Shaping a nanobody against a cold shock protein from Altererythrobacter

The starting design was a 122-residue nanobody that sat with all three CDR loops against the strands and neighbouring loops of its target, a CspA family cold shock protein from Altererythrobacter. All structures and binding outcomes described here were computed, not measured. Residues are numbered sequentially along each chain, not by an antibody scheme.

Target sequence: MKRNYGKVRTFNRRSGTGFISPSGGGELLPFRQIDVLRDSDQAIFERQRLSYEVEIDDCGEKQAIRLELQR

Starting nanobody: QVQLQESGGGLVQAGGSLRLSCAAAGRLSLVVSMGWFRQAPGKEREFVGTMPRYTGIIYYADSVKGRFIISRDNAKNTVYLQMNSLKPEDTAVYYCAAEAFNEDSDSFKWYWGQGTQVTVSS

Predicted structure:
Amino acid sequence: MKRNYGKVRTFNRRSGTGFISPSGGGELLPFRQIDVLRDSDQAIFERQRLSYEVEIDDCGEKQAIRLELQR
Amino acid sequence: QVQLQESGGGLVQAGGSLRLSCAAAGRLSLVVSMGWFRQAPGKEREFVGTMPRYTGIIYYADSVKGRFIISRDNAKNTVYLQMNSLKPEDTAVYYCAAEAFNEDSDSFKWYWGQGTQVTVSS
Repeated sequence: MKRNYGKVRTFNRRSGTGFISPSGGGELLPFRQIDVLRDSDQAIFERQRLSYEVEIDDCGEKQAIRLELQR
Repeated sequence: QVQLQESGGGLVQAGGSLRLSCAAAGRLSLVVSMGWFRQAPGKEREFVGTMPRYTGIIYYADSVKGRFIISRDNAKNTVYLQMNSLKPEDTAVYYCAAEAFNEDSDSFKWYWGQGTQVTVSS
């Protein structure tokens, strides 16, 4: 799958769900903390850069998977 | 930006069961959880339970654990509340709620339905 890049726009700790601002622009892309490839306890904060793949789920909605947080 | 409509309320005898439904519409791509709150006459609105949209633990208030079950049908954008072993103290207006990211305020916000009455008779 193609690697994409973006920044964490926001993260909701209670739901374990966040949104990405893709580097190429466009709509915010949801991601789950559980899909971060490293330690799932890793802190997630706004403006953090990351790479990811885009998957289309069973309902036709895009989501980010296989995420790598960058410094 | 998120509209919620509850249905399924009514009158039921103590010990009985009832299933509430909540249909969601609008900008659903930014919704991160959905759930239920309730408000009895003269009391504050209280938490009943929430289900994360994508993954995670379903949370319930202690007063309903083991009796109420939240489920959903993503194809219909609908969340359900199955209420079993109902007690008179469960009598309240039940509200569907959704937590979603609001880009205008750059913050997470709760959106509410109009509520559906549940009355449990002894």

The nanobody surrounded the target's Phe19 with Leu30 and Val32 from CDR1 and Phe101 and Phe108 from CDR3. In CDR2, Tyr54 and Thr55 rested against the target's Arg32. CDR3 also supplied two salt bridges, from Glu99 to the target's Arg14 and from Asp106 to its Arg9. Each round made replacements in the nanobody and was compared with the best design so far.

1. The replacement p.Ser33Gly, in CDR1, was predicted to bind worse. Neither serine nor glycine kept a lasting hold on the target, so the contacts did not explain the result. Glycine may have made the loop more flexible.

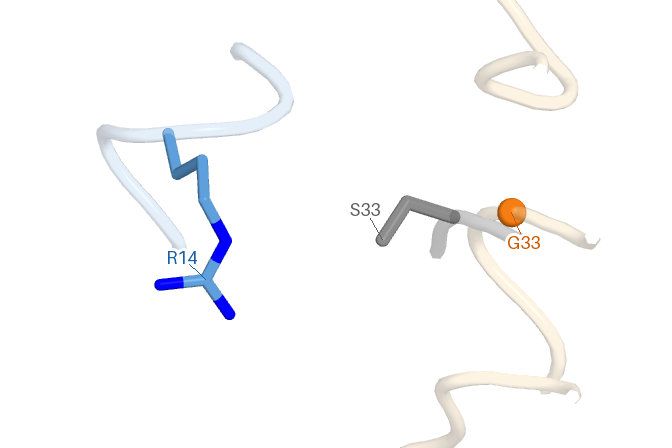
Close-up of p.Ser33Gly near the target's Arg14, with the old side chain in gray, the new one in orange and target residues in blue. Here and below, any dashes link polar atoms that lie close in one sampled model; the description keeps to bonds found in a majority of the models.

2. Together, p.Thr55Asp/p.Glu99Asp were predicted to be very damaging, and the nanobody could no longer be placed reliably. Thr55 had leaned on the target's Arg32, while Glu99 had hydrogen-bonded to its Asn12 and paired with its Arg14. Aspartate keeps glutamate's charge but is a carbon shorter, so it may have fallen short of those partners, although either replacement could have been responsible.

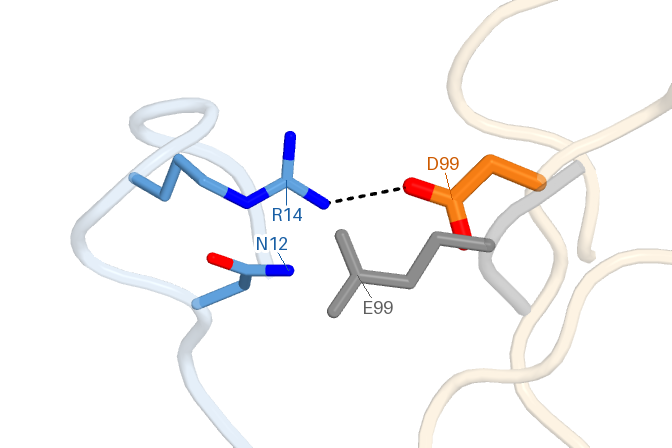
Close-up of p.Glu99Asp with the target's Asn12 and Arg14.

3. The pair p.Ser29Asp/p.Phe101Gln was expected to reduce affinity sharply, leaving the binding position uncertain. Ser29 in CDR1 had only grazed the target's Phe19, whereas Phe101 had lain across its Arg9, Thr10, Phe19 and Leu28. Exchanging that broad ring for a polar amide seemed the likelier cause.

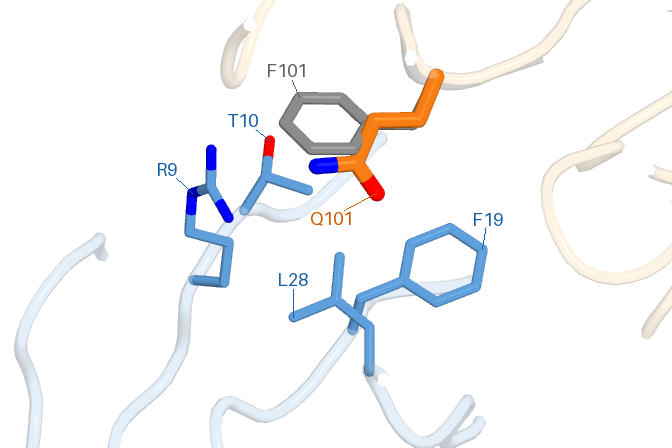
Close-up of p.Phe101Gln, overlaid on the earlier design's pose, with the target's Arg9, Thr10, Phe19 and Leu28.

4. With p.Glu99Asp/p.Glu103Ser, the nanobody was predicted to bind far worse, and no dependable complex emerged. Both CDR3 side chains became shorter, including Glu103, which had rested on the target's Leu28. Sharing Asp99 with round 2 strengthened the suspicion that reach mattered there, without proving it.

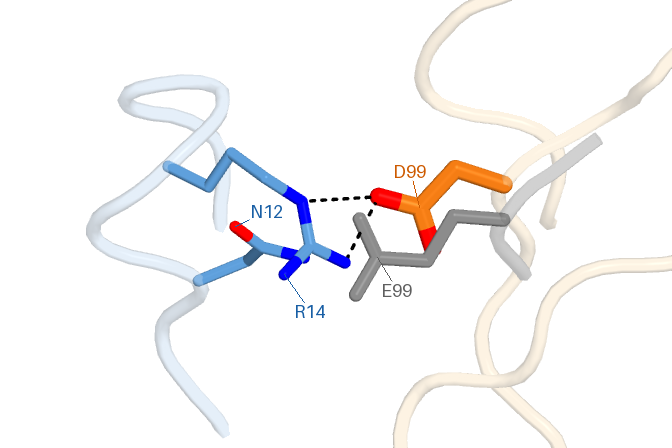
Close-up of p.Glu99Asp beside the target's Asn12 and Arg14.

5. The replacement p.Ser33Ile was predicted to be helpful. Where serine had made no persistent contact, isoleucine settled against the target's loop at Arg14 and Ser15. Arginine has a hydrocarbon stem beneath its charged tip, and a branched, nonpolar side chain could plausibly bury part of it. This became the best design so far.

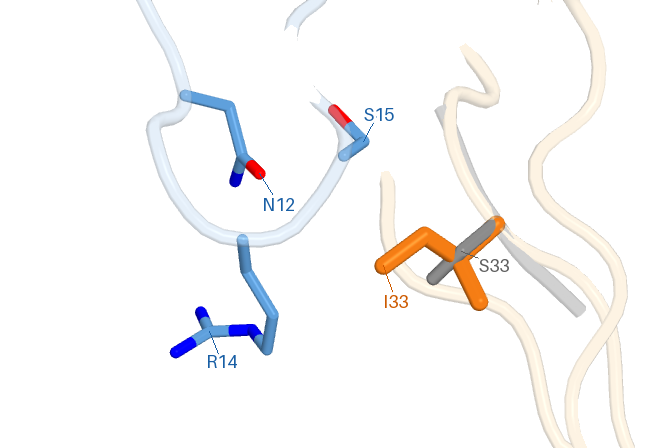
Close-up of p.Ser33Ile with the target's Asn12, Arg14 and Ser15.

6. In CDR3, p.Phe108Tyr was predicted to be very harmful. Phenylalanine had nestled among the target's Thr10, Phe11, Asn12 and Phe19, but tyrosine kept only Thr10 and Asn12. The two differ by just a hydroxyl, which suggested that this snug site had no room or suitable partner for a polar tip.

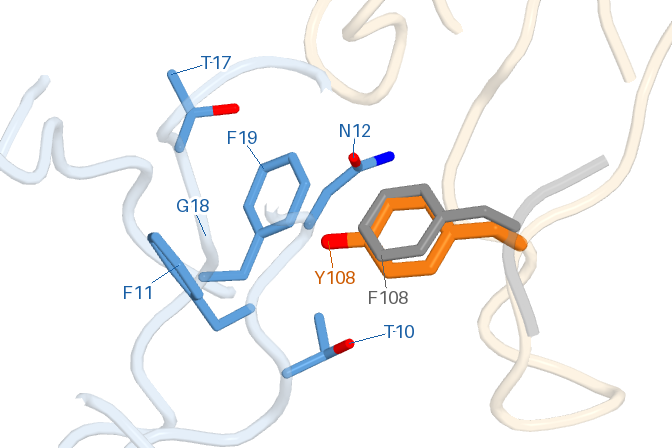
Close-up of p.Phe108Tyr among the target's Thr10, Phe11, Asn12 and Phe19.

7. The combination p.Val32Thr/p.Pro52Tyr was predicted to bind much worse. Thr32 kept valine's contact with the target's Phe19 but gave up Ser15, which Tyr52 in CDR2 now pressed against. The nanobody's Ile33 lost the target's Arg14 and Ser15, and its Tyr54 lost Thr17. A new salt bridge from its Arg53 to the target's Glu61 did not compensate. Polarity at position 32 or bulk at 52 could have unsettled the fit.

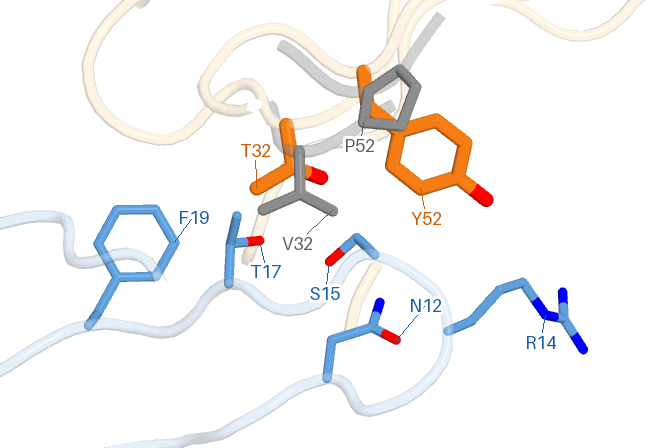
Close-up of p.Val32Thr/p.Pro52Tyr with the target's Arg14, Ser15, Thr17 and Phe19.

8. Affinity was expected to drop steeply with p.Glu103Leu/p.Phe108Met, which gave no trustworthy placement. Leucine looked a reasonable neighbour for the target's Leu28, but methionine removed the flat ring that had met its Phe11 and Phe19. Round 6 made position 108 the stronger suspect.

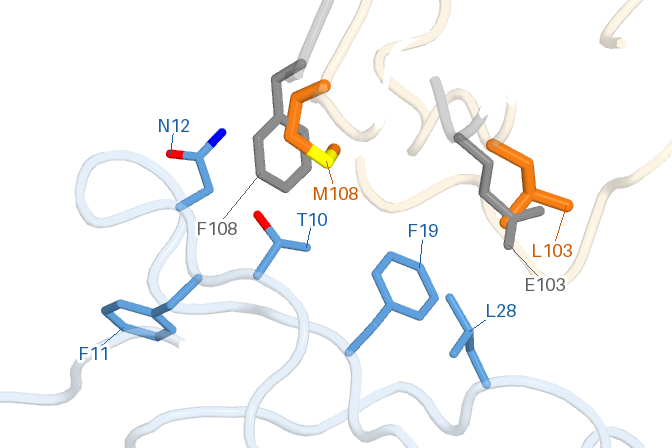
Close-up of p.Glu103Leu/p.Phe108Met with the target's Thr10, Phe11, Asn12, Phe19 and Leu28.

9. On its own, p.Val32Ile was predicted to be harmful. Isoleucine retained the target's Phe19 and exchanged Ser15 for Asn12 and Thr17, and the Arg53 bridge to the target's Glu61 appeared again. However, the neighbouring Ile33 lost the target's Arg14. One extra carbon may have been enough to nudge CDR1 away from that loop.

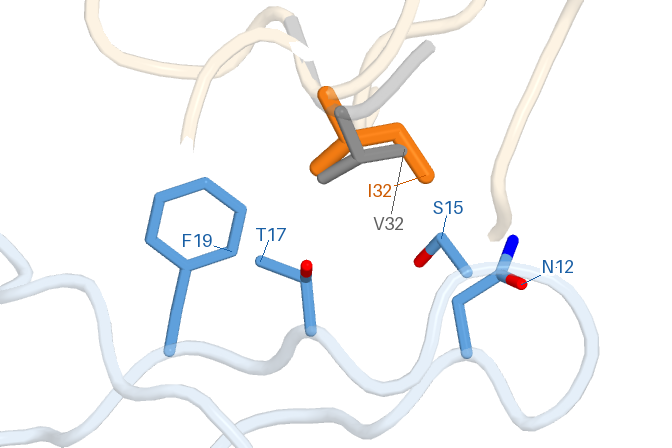
Close-up of p.Val32Ile with the target's Asn12, Ser15, Thr17 and Phe19.

10. The replacements p.Ser29Phe/p.Phe101Gln were predicted to be severely damaging, and the nanobody's position again became unclear. A new ring in CDR1 did not make up for the one removed from beside the target's Phe19 and Leu28. Rounds 3 and 10 put very different side chains at position 29 with the same result, which pointed toward Gln101.

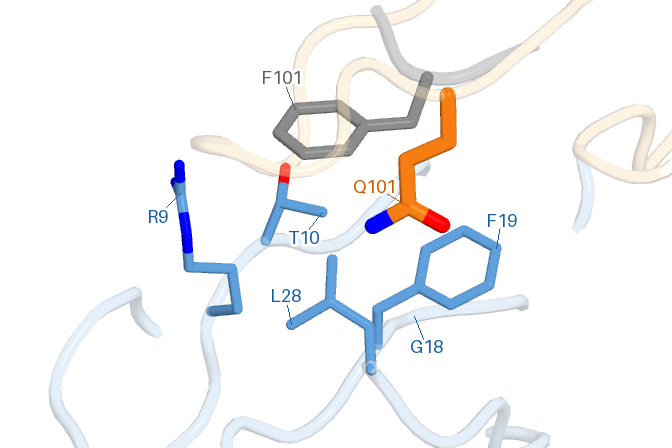
Close-up of p.Phe101Gln, superimposed on the earlier design's pose, with the target's Arg9, Thr10, Phe19 and Leu28.

11. A design carrying p.Ile33Phe/p.Glu99Gln was predicted to bind far worse and could not be positioned with confidence. Both original side chains had engaged the target's Arg14. Glutamine has glutamate's length but no charge for a salt bridge, and phenylalanine may have been too bulky. Their effects could not be separated.

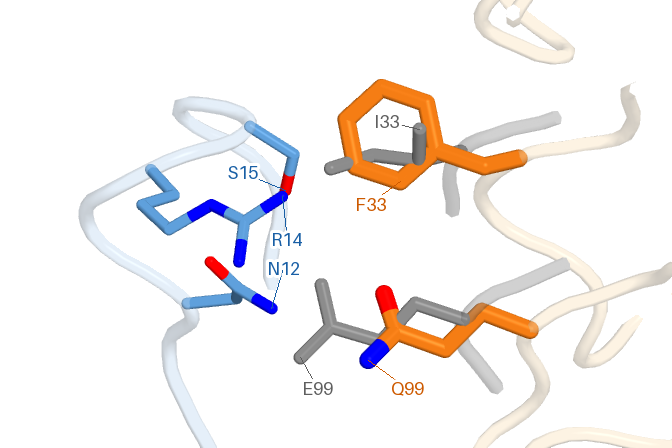
Close-up of p.Ile33Phe/p.Glu99Gln with the target's Asn12, Arg14 and Ser15.

12. The double replacement p.Phe101Leu/p.Phe108Leu was expected to reduce affinity greatly, and no convincing binding mode remained. Both rings had flanked the target's Thr10 and Phe19. Leucine is also nonpolar, so this surface appeared to need the breadth or flatness of a ring in at least one of these places.

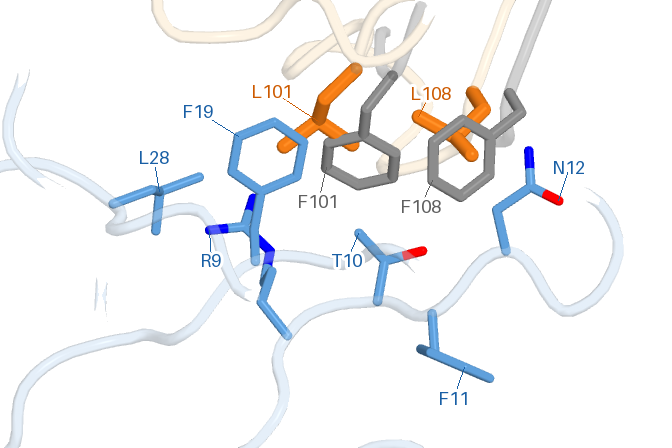
Close-up of p.Phe101Leu/p.Phe108Leu with the target's Arg9, Thr10, Phe11, Asn12, Phe19 and Leu28.

13. The pair p.Pro52Leu/p.Asp104Arg was predicted to be advantageous. Proline had just brushed the target's Ser15, while leucine made fuller contact, and the adjacent Arg53 paired with the target's Glu61. Unlike in rounds 7 and 9, that bridge came without losses elsewhere. Position 104 in CDR3 had no lasting contact before or after, though its charge reversal may have contributed. Both replacements entered the best design so far.

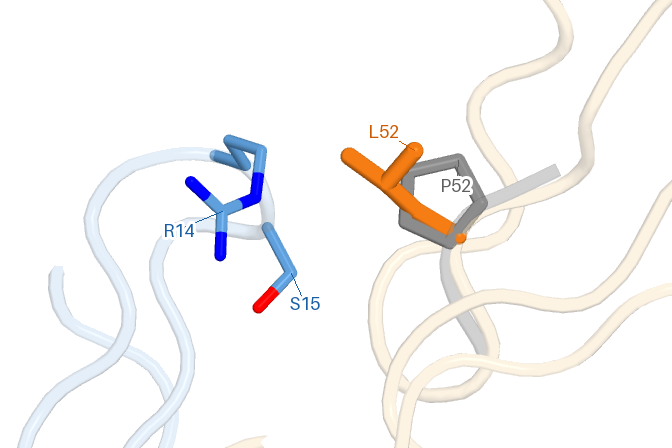
Close-up of p.Pro52Leu with the target's Arg14 and Ser15.

14. Next, p.Leu28Thr/p.Leu52Val was expected to enhance affinity. The nanobody's position 28, in CDR1, stayed clear of the target, and the smaller Val52 still met the target's Ser15. Tyr54 gained the target's Phe19 while leaving its Arg32, and the framework residue Lys76 formed a salt bridge with the target's Asp57. This suggested a small reseating of the nanobody, attributable to neither replacement alone. Both were carried forward.

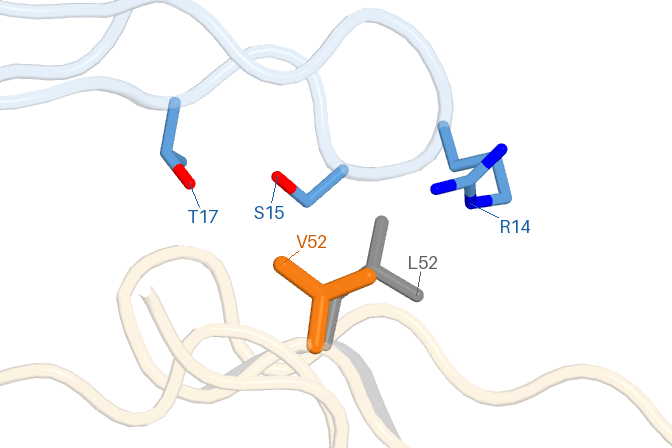
Close-up of p.Leu52Val with the target's Arg14, Ser15 and Thr17.

15. With p.Val32Ser, the design was predicted to bind worse. Valine had by then been touching the target's Asn12, Ser15 and Phe19. Serine offered only a hydrogen bond to Asn12, and Ile33 again lost the target's Arg14. The polar bond apparently did not repay the lost nonpolar contact.

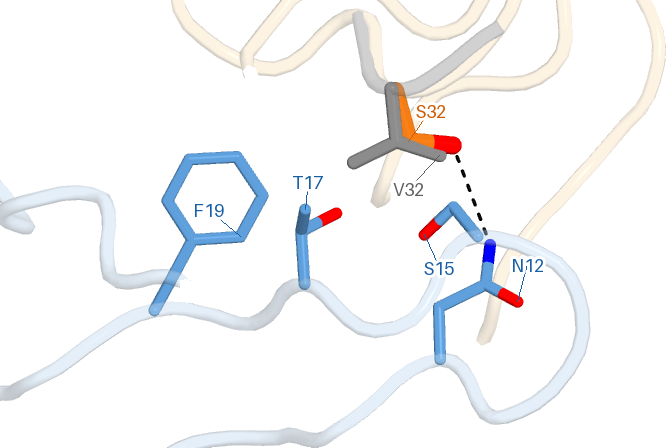
Close-up of p.Val32Ser with the target's Asn12, Ser15, Thr17 and Phe19.

16. The combination p.Val32Ile/p.Thr55Ile was predicted to be strongly harmful. Ile32 gave up the target's Ser15, Ile55 moved from its Arg32 to its Thr17, and Ile33 lost both its partners. The nanobody's Tyr54 swung from the target's Phe19 back to Arg32. The decline exceeded that of round 9, so Ile55 may have added to it, though the parent design had also changed.

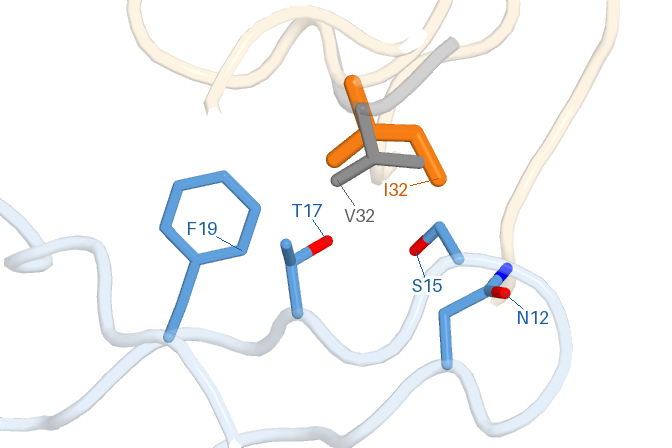
Close-up of p.Val32Ile beside the target's Asn12, Ser15, Thr17 and Phe19.

17. Much worse binding was predicted for p.Arg53Lys/p.Phe108Met. Lysine preserved the salt bridge to the target's Glu61, but methionine only skimmed its Asn12, where phenylalanine had covered Thr10, Asn12 and Phe19. Tyr54 regained the target's Arg32, while Val32 and Ile33 shed contacts with the stretch from Asn12 to Ser15. The missing ring was the more likely cause.

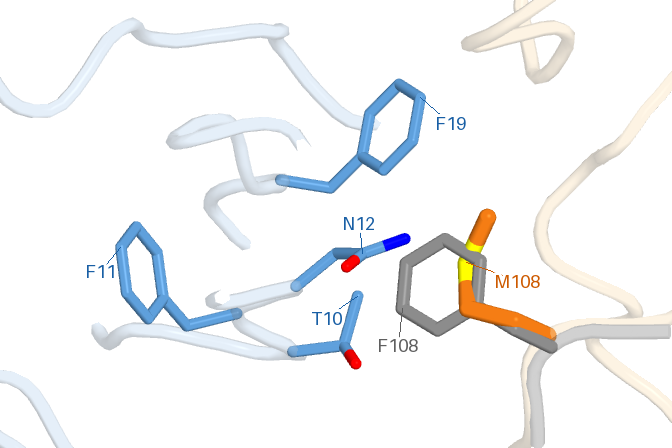
Close-up of p.Phe108Met with the target's Thr10, Phe11, Asn12 and Phe19.

18. The replacement p.Val32Gly was predicted to be highly damaging. Glycine held none of valine's contacts, Ile33 lost the target's Arg14, and even Phe108 parted from the target's Phe19. Valine thus seemed to brace its neighbours as well as fill a space that suited neither larger nor smaller side chains.

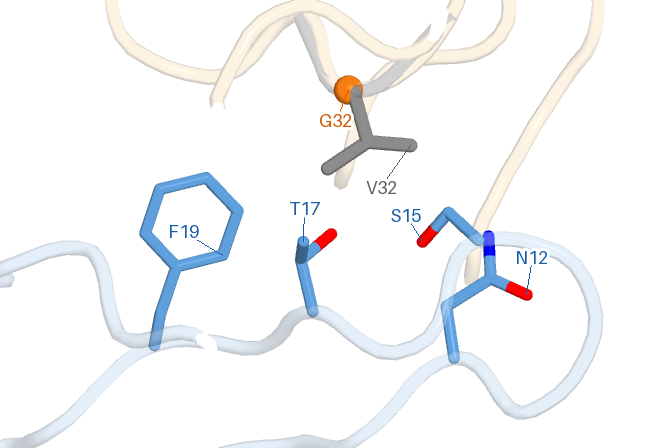
Close-up of p.Val32Gly with the target's Asn12, Ser15, Thr17 and Phe19.

19. The pair p.Arg53Glu/p.Phe101Met was expected to reduce affinity markedly. Glu53 lost the bridge to the target's Glu61, as like charges would. Methionine kept the same partners as Phe101, yet the nanobody's Leu30 lost the target's Leu28 and Phe108 lost its Phe19. Asp106 drew closer to the target's Arg9 and away from the like-charged Glu46, without rescuing the design. Either the charge reversal or the loss of the ring could have been responsible.

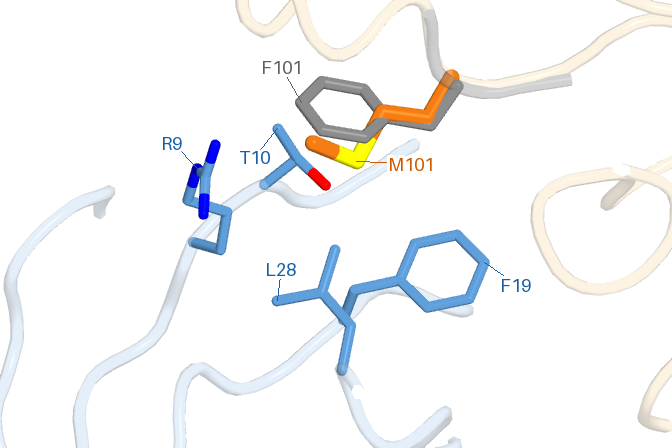
Close-up of p.Phe101Met with the target's Arg9, Thr10, Phe19 and Leu28.

The best design overall came from round 14. It carried p.Leu28Thr/p.Ser33Ile/p.Pro52Val/p.Asp104Arg and was predicted to bind far better than the starting design, with a confidently modelled interface.

Final nanobody: QVQLQESGGGLVQAGGSLRLSCAAAGRTSLVVIMGWFRQAPGKEREFVGTMVRYTGIIYYADSVKGRFIISRDNAKNTVYLQMNSLKPEDTAVYYCAAEAFNERSDSFKWYWGQGTQVTVSS

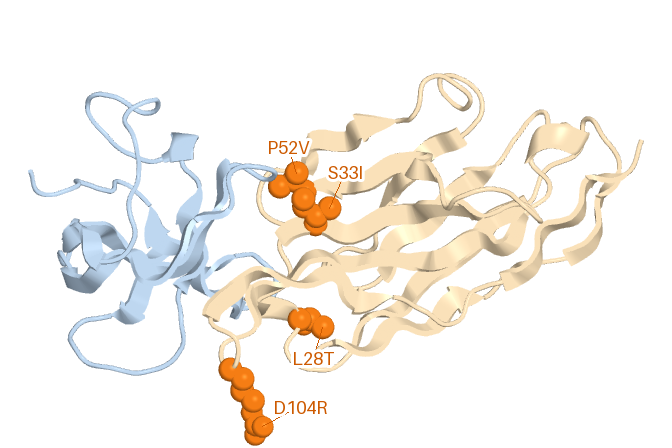
The whole final complex, with the target in pale blue, the nanobody in pale orange and the side chains that differ from the start as orange spheres.

What the predictions favored for this target was a closely fitted nonpolar cluster around its Phe19, made by the nanobody's Leu30, Val32, Tyr54, Phe101 and Phe108. They favored phenylalanine at 101 and 108, although only tyrosine at 108 was tried in isolation. Against the target's Arg14 and Ser15, they favored branched, nonpolar side chains of modest size: valine at 32, isoleucine at 33, and valine or leucine at 52.

Around that core, the favored design matched charges, with Glu99 facing the target's Arg14, Asp106 its Arg9, Arg53 its Glu61 and Lys76 its Asp57. The predictions argued against resizing Val32, putting glycine at 33, adding a hydroxyl to Phe108 or removing the CDR3 rings. On evidence from paired replacements only, they also argued against shortening or neutralizing Glu99, making position 53 acidic, or accepting a new contact at the cost of Ile33's hold on the target's Arg14, a loss that single replacements at position 32 showed as well.